The target is a YopX family protein from Eubacteriales.

Target sequence: MREILFKAKRKNWRDLPKEEWWVEGSYHHQTDYYGESCDKHYIIDGTETDMEGYGEHYEIDLETLCQYTGLKDKNGNRIWENDIISINTYDYMEPSEDFFGKVVYCEAWACWCIQQPDNEKPIPLCECEGSYQTDRFVEGSTFDNPELFEGE

Starting binder sequence: GKSAAERLAERLKKKYPDHKVFVRAKPYKNVVLLNVYLIDEDGDVDSYRLLIKKKDVKEGGSVIARHEYDDGTVVEAEVSYEELKELEQ

Here is the predicted structure of the unmutated complex.
Amino acid sequence: MREILFKAKRKNWRDLPKEEWWVEGSYHHQTDYYGESCDKHYIIDGTETDMEGYGEHYEIDLETLCQYTGLKDKNGNRIWENDIISINTYDYMEPSEDFFGKVVYCEAWACWCIQQPDNEKPIPLCECEGSYQTDRFVEGSTFDNPELFEGE
Amino acid sequence: GKSAAERLAERLKKKYPDHKVFVRAKPYKNVVLLNVYLIDEDGDVDSYRLLIKKKDVKEGGSVIARHEYDDGTVVEAEVSYEELKELEQ
């Protein structure tokens, strides 16, 4: 079963150590608090619990919200929206094509794509597969490593 | 003459004498991506990549591009400024 996960930087992440910037879990949009309207966005980390036995809630910087693609790279790292990745493909035990770019969701095709720095059109990830093997590698993200994505 | 990618592959071959070693380079504005392929006698392929930030290599110098994988595999190559300039073309 494919996991449905999100990650985001915590609200006011610039005031936090780098290792505390990103949180992963379920996305929750809270619009009510004890009968009063509100507009709060959280990541709920179900691997930790508060005093009440619920998952730990982290308010987030909504502009950094990224969806999990359902894919992992060769090192077992989850591949997220806006990750910068490289892809090596093989056809019949021989190297074929290589791709490099950021992961984007293409609404026109309803699929995850790779946007290469020097190309105008994103390419569906299903078109970046080898007939024999496909290896993916997370290189960074556009949030933390924007310099990796700059084109010629 | 041999390309910089071919010379890099020959240096890596010394570490992996039982493998065919193939290197492809793709230059971007701030980085060069080296794709390293190791193919064993049975035709099984392991691929690795080394990412070189161009700013880390000064004229007359070199950089060691290195990546360590979770299974303990380490792939590394020393790339000189001259080789980097060749790979950018």

Every structure and binding verdict here comes from computation, not measurement.

Would you expect changing the binder's lysine 54 to histidine, at a loop position with no lasting target contact, to destabilise the complex? No, predicted stability stays about the same. His54 makes no steady contact either, so the interface probably has little stake in it. The starting design remains the running best.

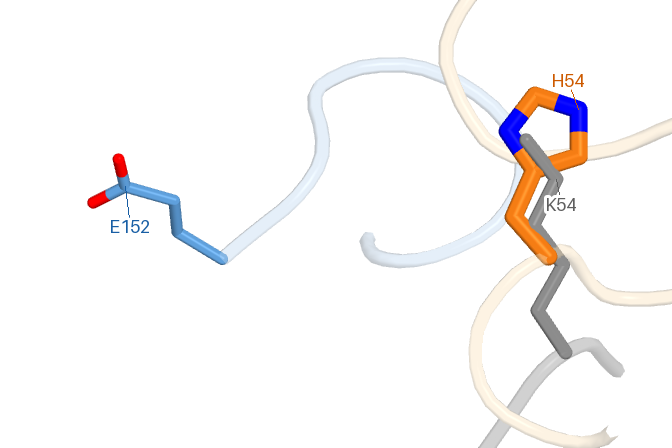
Lysine 54 to histidine beside the target's Glu152, with the old side chain gray, the new one orange and target residues blue. Here and below, any dashes link polar atoms that lie close in one sampled model; the description keeps to bonds found in a majority of the models.

Leu51, on the binder's third strand, rests against the target's Glu139 and Leu148. If leucine 51 became aspartate, would the binder lose grip? Yes, its predicted grip loosens, and the edit is dropped. The variant cannot be placed reliably, but losing a greasy contact and putting a negative charge near Glu139 are both plausible costs.

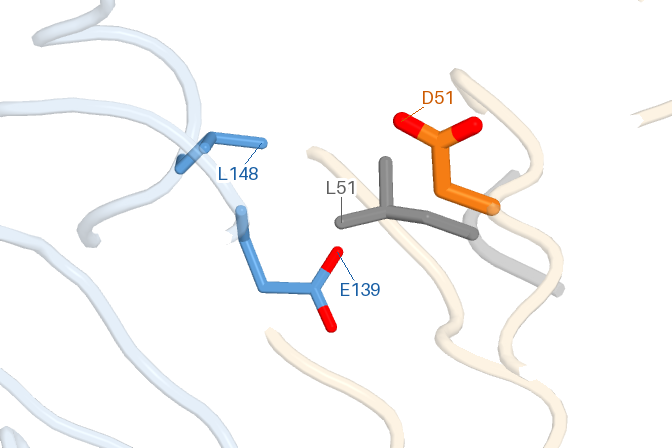
Leucine 51 to aspartate, with the target's Glu139 and Leu148.

Does phenylalanine 22 to valine, at a first-strand position with no steady hold on the target, strengthen binding? Yes, predicted binding improves, and this becomes the running best. Val22 has no steady contact either, but the binder's Asn35 now hydrogen bonds to the target's Asn88, and its Lys53 meets the target's Leu148. The benefit may be indirect, with a smaller, strand-friendly residue letting the sheet settle differently.

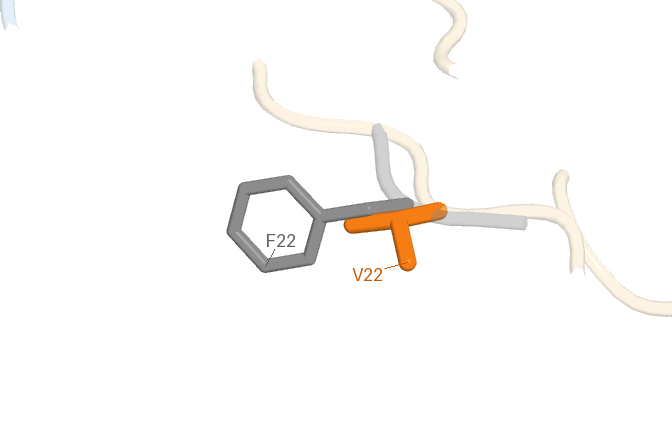
Phenylalanine 22 to valine, with no target residue near enough to draw.

The binder's loop residue Asn30 hydrogen bonds to the backbone of the target's Glu147. Assume asparagine 30 to arginine were introduced: is binding predicted to drop? Yes, it drops, so Asn30 stays. Arg30 bonds to the backbone of the target's Gly151 instead. A long, flexible, charged side chain may be a poorer anchor here, despite the acidic residues nearby.

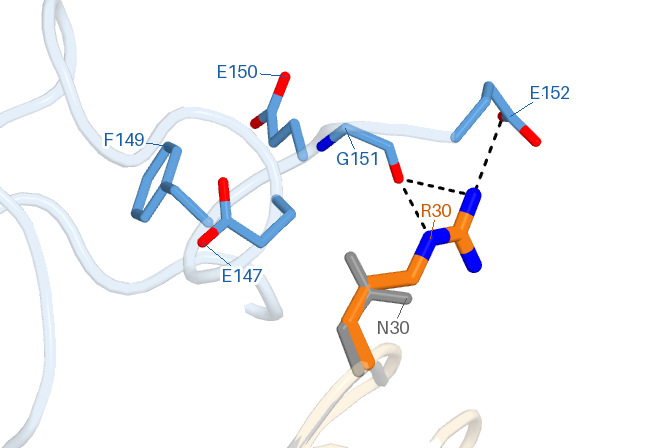
Asparagine 30 to arginine, with the target's Glu147 and Phe149 through Glu152.

In the same loop, Lys29 lies against the target's Glu150. Would lysine 29 to arginine, together with asparagine 30 to aspartate at the Glu147 contact, make a stronger or weaker candidate? Much weaker, the prediction suggests, and neither edit is kept. No trustworthy pose emerges. Aspartate cannot donate asparagine's side-chain hydrogen bond and may be repelled by the target's glutamates, though the two edits cannot be separated.

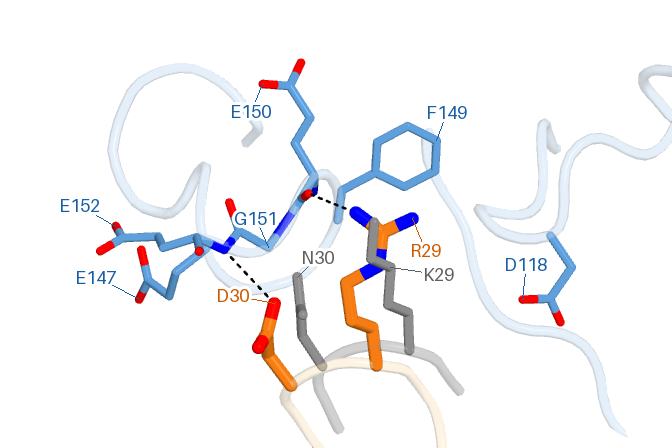
Lysine 29 to arginine and asparagine 30 to aspartate, with the target's Asp118, Glu147 and Phe149 through Glu152.

Asn35, on the binder's second strand, hydrogen bonds to the target's Asn88 and Asp98. So if I change asparagine 35 to glutamine, does binding go down? No, it is predicted to hold steady, leaving the running best unchanged. Gln35 keeps the Asn88 bond and simply rests against Asp98. Retaining the amide probably makes the extra length tolerable.

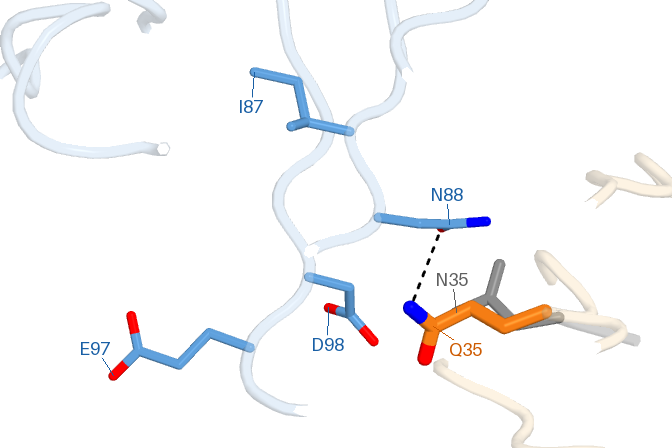
Asparagine 35 to glutamine, with the target's Ile87, Asn88, Glu97 and Asp98.

On the binder's third strand, Ser47 hydrogen bonds to the target's Asn88, Tyr90 and Asp135, and through its backbone to Lys74 and Tyr90. Would you expect serine 47 to glutamine, plus asparagine 35 to histidine at the Asn88 and Asp98 contact, to destabilise the complex? Yes, the predicted loss is large, and both are discarded. The pose is too uncertain to read, but enlarging both residues may crowd the polar network around Asn88.

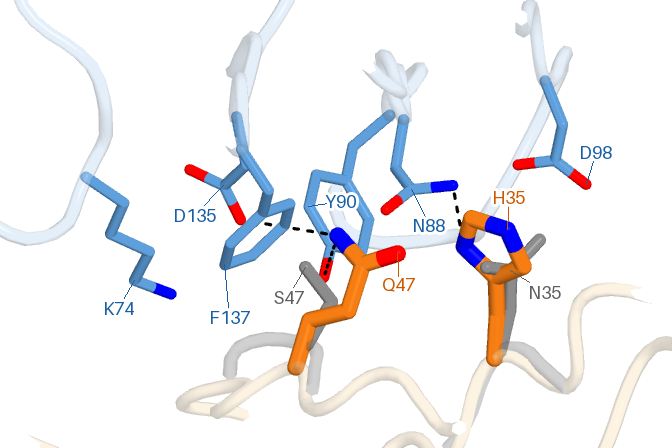
Asparagine 35 to histidine and serine 47 to glutamine, with the target's Lys74, Asn88, Tyr90, Asp98, Asp135 and Phe137.

If that same hydrogen-bonding serine 47 became arginine, and lysine 55, a loop residue without steady target contact, became histidine, would the binder lose grip? Yes, its modelled grip loosens, so the running best stands. Again there is no dependable pose. Arginine may be too long for serine's niche, although neither replacement of Ser47 is tested alone.

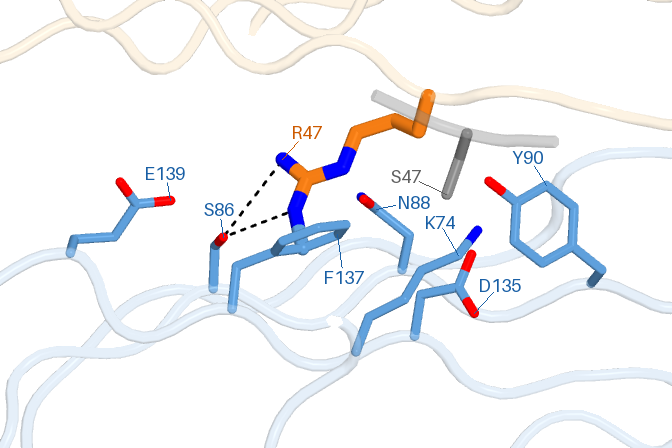
Serine 47 to arginine, with the target's Lys74, Ser86, Asn88, Tyr90, Asp135, Phe137 and Glu139.

Along the binder's third strand, Arg49 bonds to the target's Ser86, leans on Phe137 and forms a salt bridge with Glu139. Lys53 pairs with the target's Glu147 and touches Leu148. Does arginine 49 to asparagine with lysine 53 to leucine strengthen binding? Yes, predicted binding improves greatly, giving a new running best.

Asn49 hydrogen bonds to both Ser86 and Asn88 while still touching Phe137. Leu53 lies against Glu147, and the binder's Leu51 gains contact with the target's Phe100. Compact hydrogen bonding and nonpolar packing may outweigh the lost salt bridges, but the credit belongs to the pair.

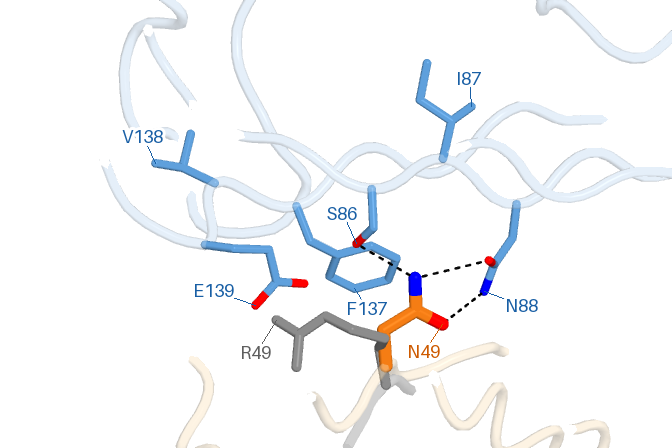
Arginine 49 to asparagine, with the target's Ser86 through Asn88 and Phe137 through Glu139.

The binder's helical Arg11 has no steady target contact, while first-strand Arg24 bonds to the backbone of the target's Pro95 and Ser96 and rests on Pro95. Assume arginine 11 to glutamine and arginine 24 to lysine were introduced: is binding predicted to drop? No, it rises, and both edits join the running best.

Gln11 makes no steady contact, and Lys24 keeps only the Ser96 bond. Elsewhere, the binder's Val22, Lys29 and Leu33 settle against the target's Pro95, Pro117 and Phe100, respectively. That packing may explain the gain, though either edit could be responsible.

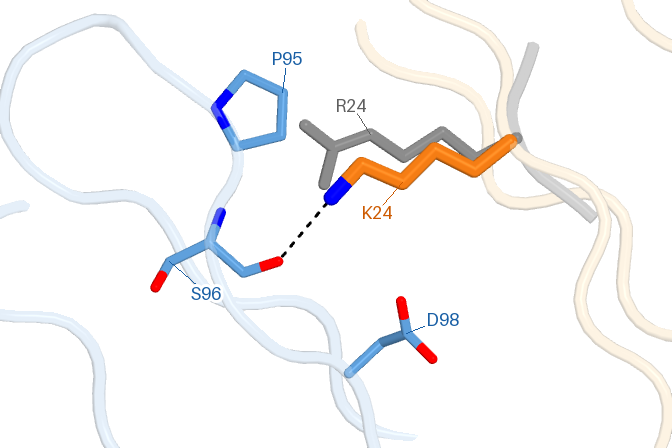
Arginine 24 to lysine, with the target's Pro95, Ser96 and Asp98.

Tyr37, on the binder's second strand, covers the target's Asn88, Tyr90 and Pro95. Would tyrosine 37 to methionine make a stronger or weaker candidate? Neither: the two are predicted to be about equivalent, and Tyr37 stays. Met37 loses Asn88 but still reaches Tyr90 and Pro95, suggesting that nonpolar bulk matters more here than an aromatic ring.

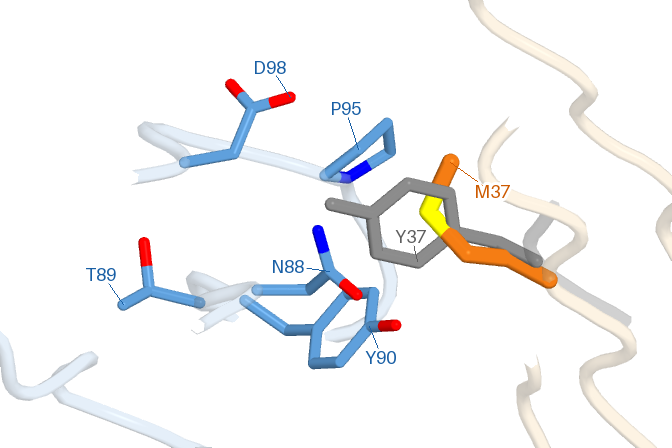
Tyrosine 37 to methionine, with the target's Asn88 through Tyr90, Pro95 and Asp98.

Pro27, on the binder's first strand, only grazes the target's Asp118. So if I change proline 27 to histidine, does binding go down? Yes, it is predicted to fall, and proline is retained. His27 finds no steady partner, and the binder's Lys29, Asn30 and Leu33 lose contacts with the target's Pro117, Phe149 and Phe100, respectively. Proline's rigidity may help position the following loop.

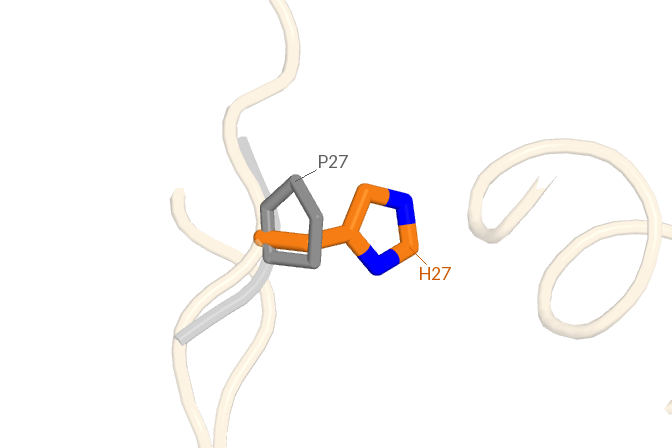
Proline 27 to histidine, with no target residue near enough to draw.

On the binder's third strand, Gly43 makes a backbone hydrogen bond to the target's Tyr132, and Asn49 bonds to Ser86 and Asn88. Would you expect glycine 43 to tyrosine with asparagine 49 to tyrosine to destabilise the complex? Yes, predicted stability falls sharply, and neither is kept.

Tyr43 preserves the backbone bond and touches the target's Met93, while Tyr49 meets Phe137 and bonds to Glu139. However, Asn49's bonds are gone, as is the one from the binder's Asn35 to Asn88. The new packing may not repay those losses, and replacing glycine could also strain the backbone.

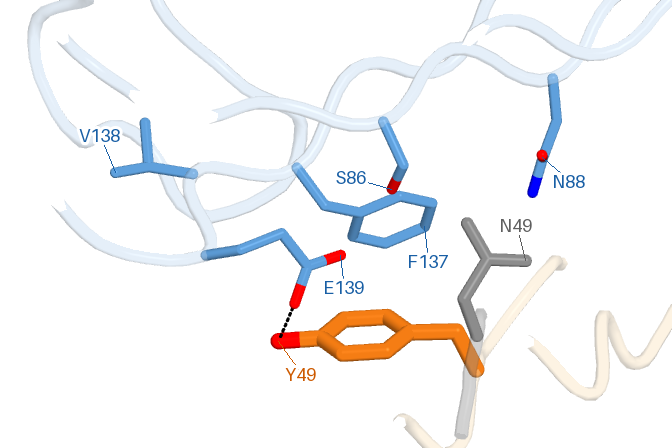
Asparagine 49 to tyrosine, with the target's Ser86, Asn88 and Phe137 through Glu139.

Leu33, on the binder's second strand, sits against the target's Phe100. If leucine 33 became glutamate, would the binder lose grip? Yes, its predicted grip loosens greatly, so leucine stays. Glu33 gains a hydrogen bond to the target's Ser86 but gives up Phe100 and approaches the target's Glu139. Lost hydrophobic contact and like-charge repulsion probably both contribute.

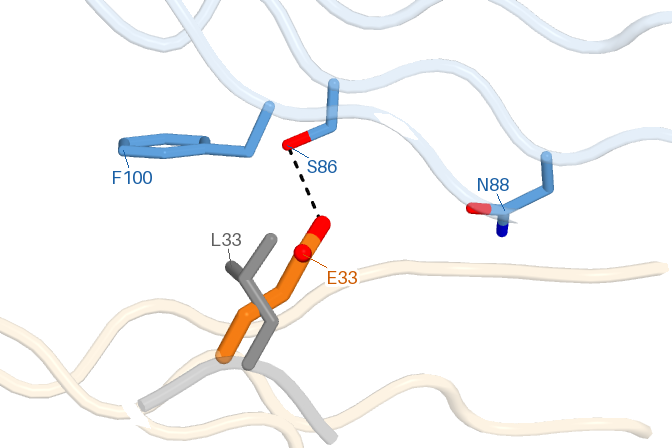
Leucine 33 to glutamate, with the target's Ser86, Asn88 and Phe100.

The binder's second-strand Val31 nestles against the target's Phe100 and Leu148. Does valine 31 to leucine, with asparagine 49 to phenylalanine at the Ser86 and Asn88 contact, strengthen binding? No, predicted binding is far weaker, and the running best stands.

The binder shifts on the target: Leu31 just brushes Leu148, Phe49 has no steady contact, and the binder's Asn30 loses its bonds to the target's backbone. An aromatic ring may fit poorly at position 49, but both variants with one carry a second edit, so that remains an inference.

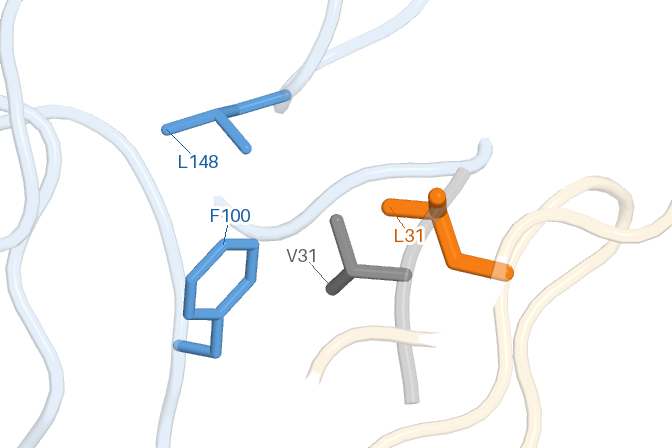
Valine 31 to leucine, with the target's Phe100 and Leu148.

In the running best, the binder's Asn30 bonds to the backbone of the target's Glu147 and Phe149. Assume asparagine 30 to tyrosine were introduced: is binding predicted to drop? No, it stays about level, and the edit is not adopted. Tyr30 lies along the target's Phe149, Glu150 and Gly151, so packing can apparently substitute for those hydrogen bonds.

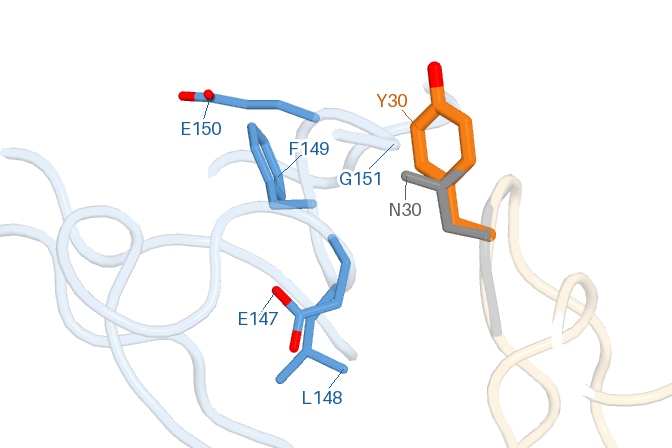
Asparagine 30 to tyrosine, with the target's Glu147 through Gly151.

The best design overall carries arginine 11 to glutamine, phenylalanine 22 to valine, arginine 24 to lysine, arginine 49 to asparagine and lysine 53 to leucine. It is predicted to bind far better than the start, with a confidently modelled interface.

Final binder sequence: GKSAAERLAEQLKKKYPDHKVVVKAKPYKNVVLLNVYLIDEDGDVDSYNLLILKKDVKEGGSVIARHEYDDGTVVEAEVSYEELKELEQ

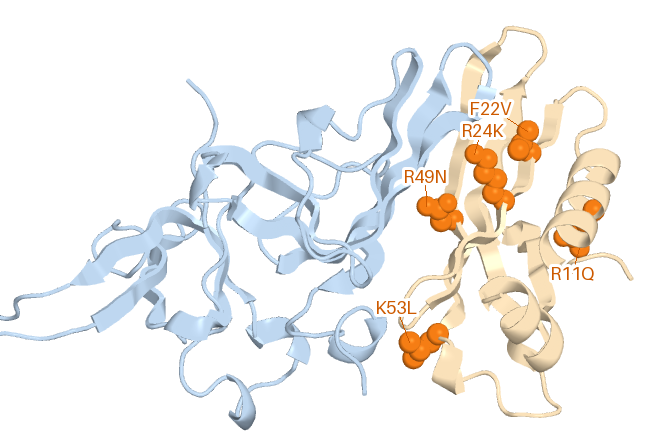
The final complex, with the target pale blue, the binder pale orange and side chains that differ from the start as orange spheres.

For this target, the predictions favor nonpolar packing around a compact polar network. The binder's Val31, Leu33, Leu51 and Leu53 cover the target's Phe100 and Leu148, while tyrosine or methionine at binder position 37 covers Tyr90 and Pro95. Around the target's Asn88, they favor small hydrogen-bonding side chains: an amide at binder position 35, serine at 47 and asparagine at 49. On the binder's first strand, valine at 22 and proline at 27 seem to help the fit, and the following loop accepts asparagine or tyrosine at 30.

The clearest thing to avoid is an acidic residue at binder position 33 or 51, near the target's Glu139. Variants with a charge at 30 or bulky replacements at 47 or 49 also fare poorly in the predictions, though most of that evidence comes from paired edits.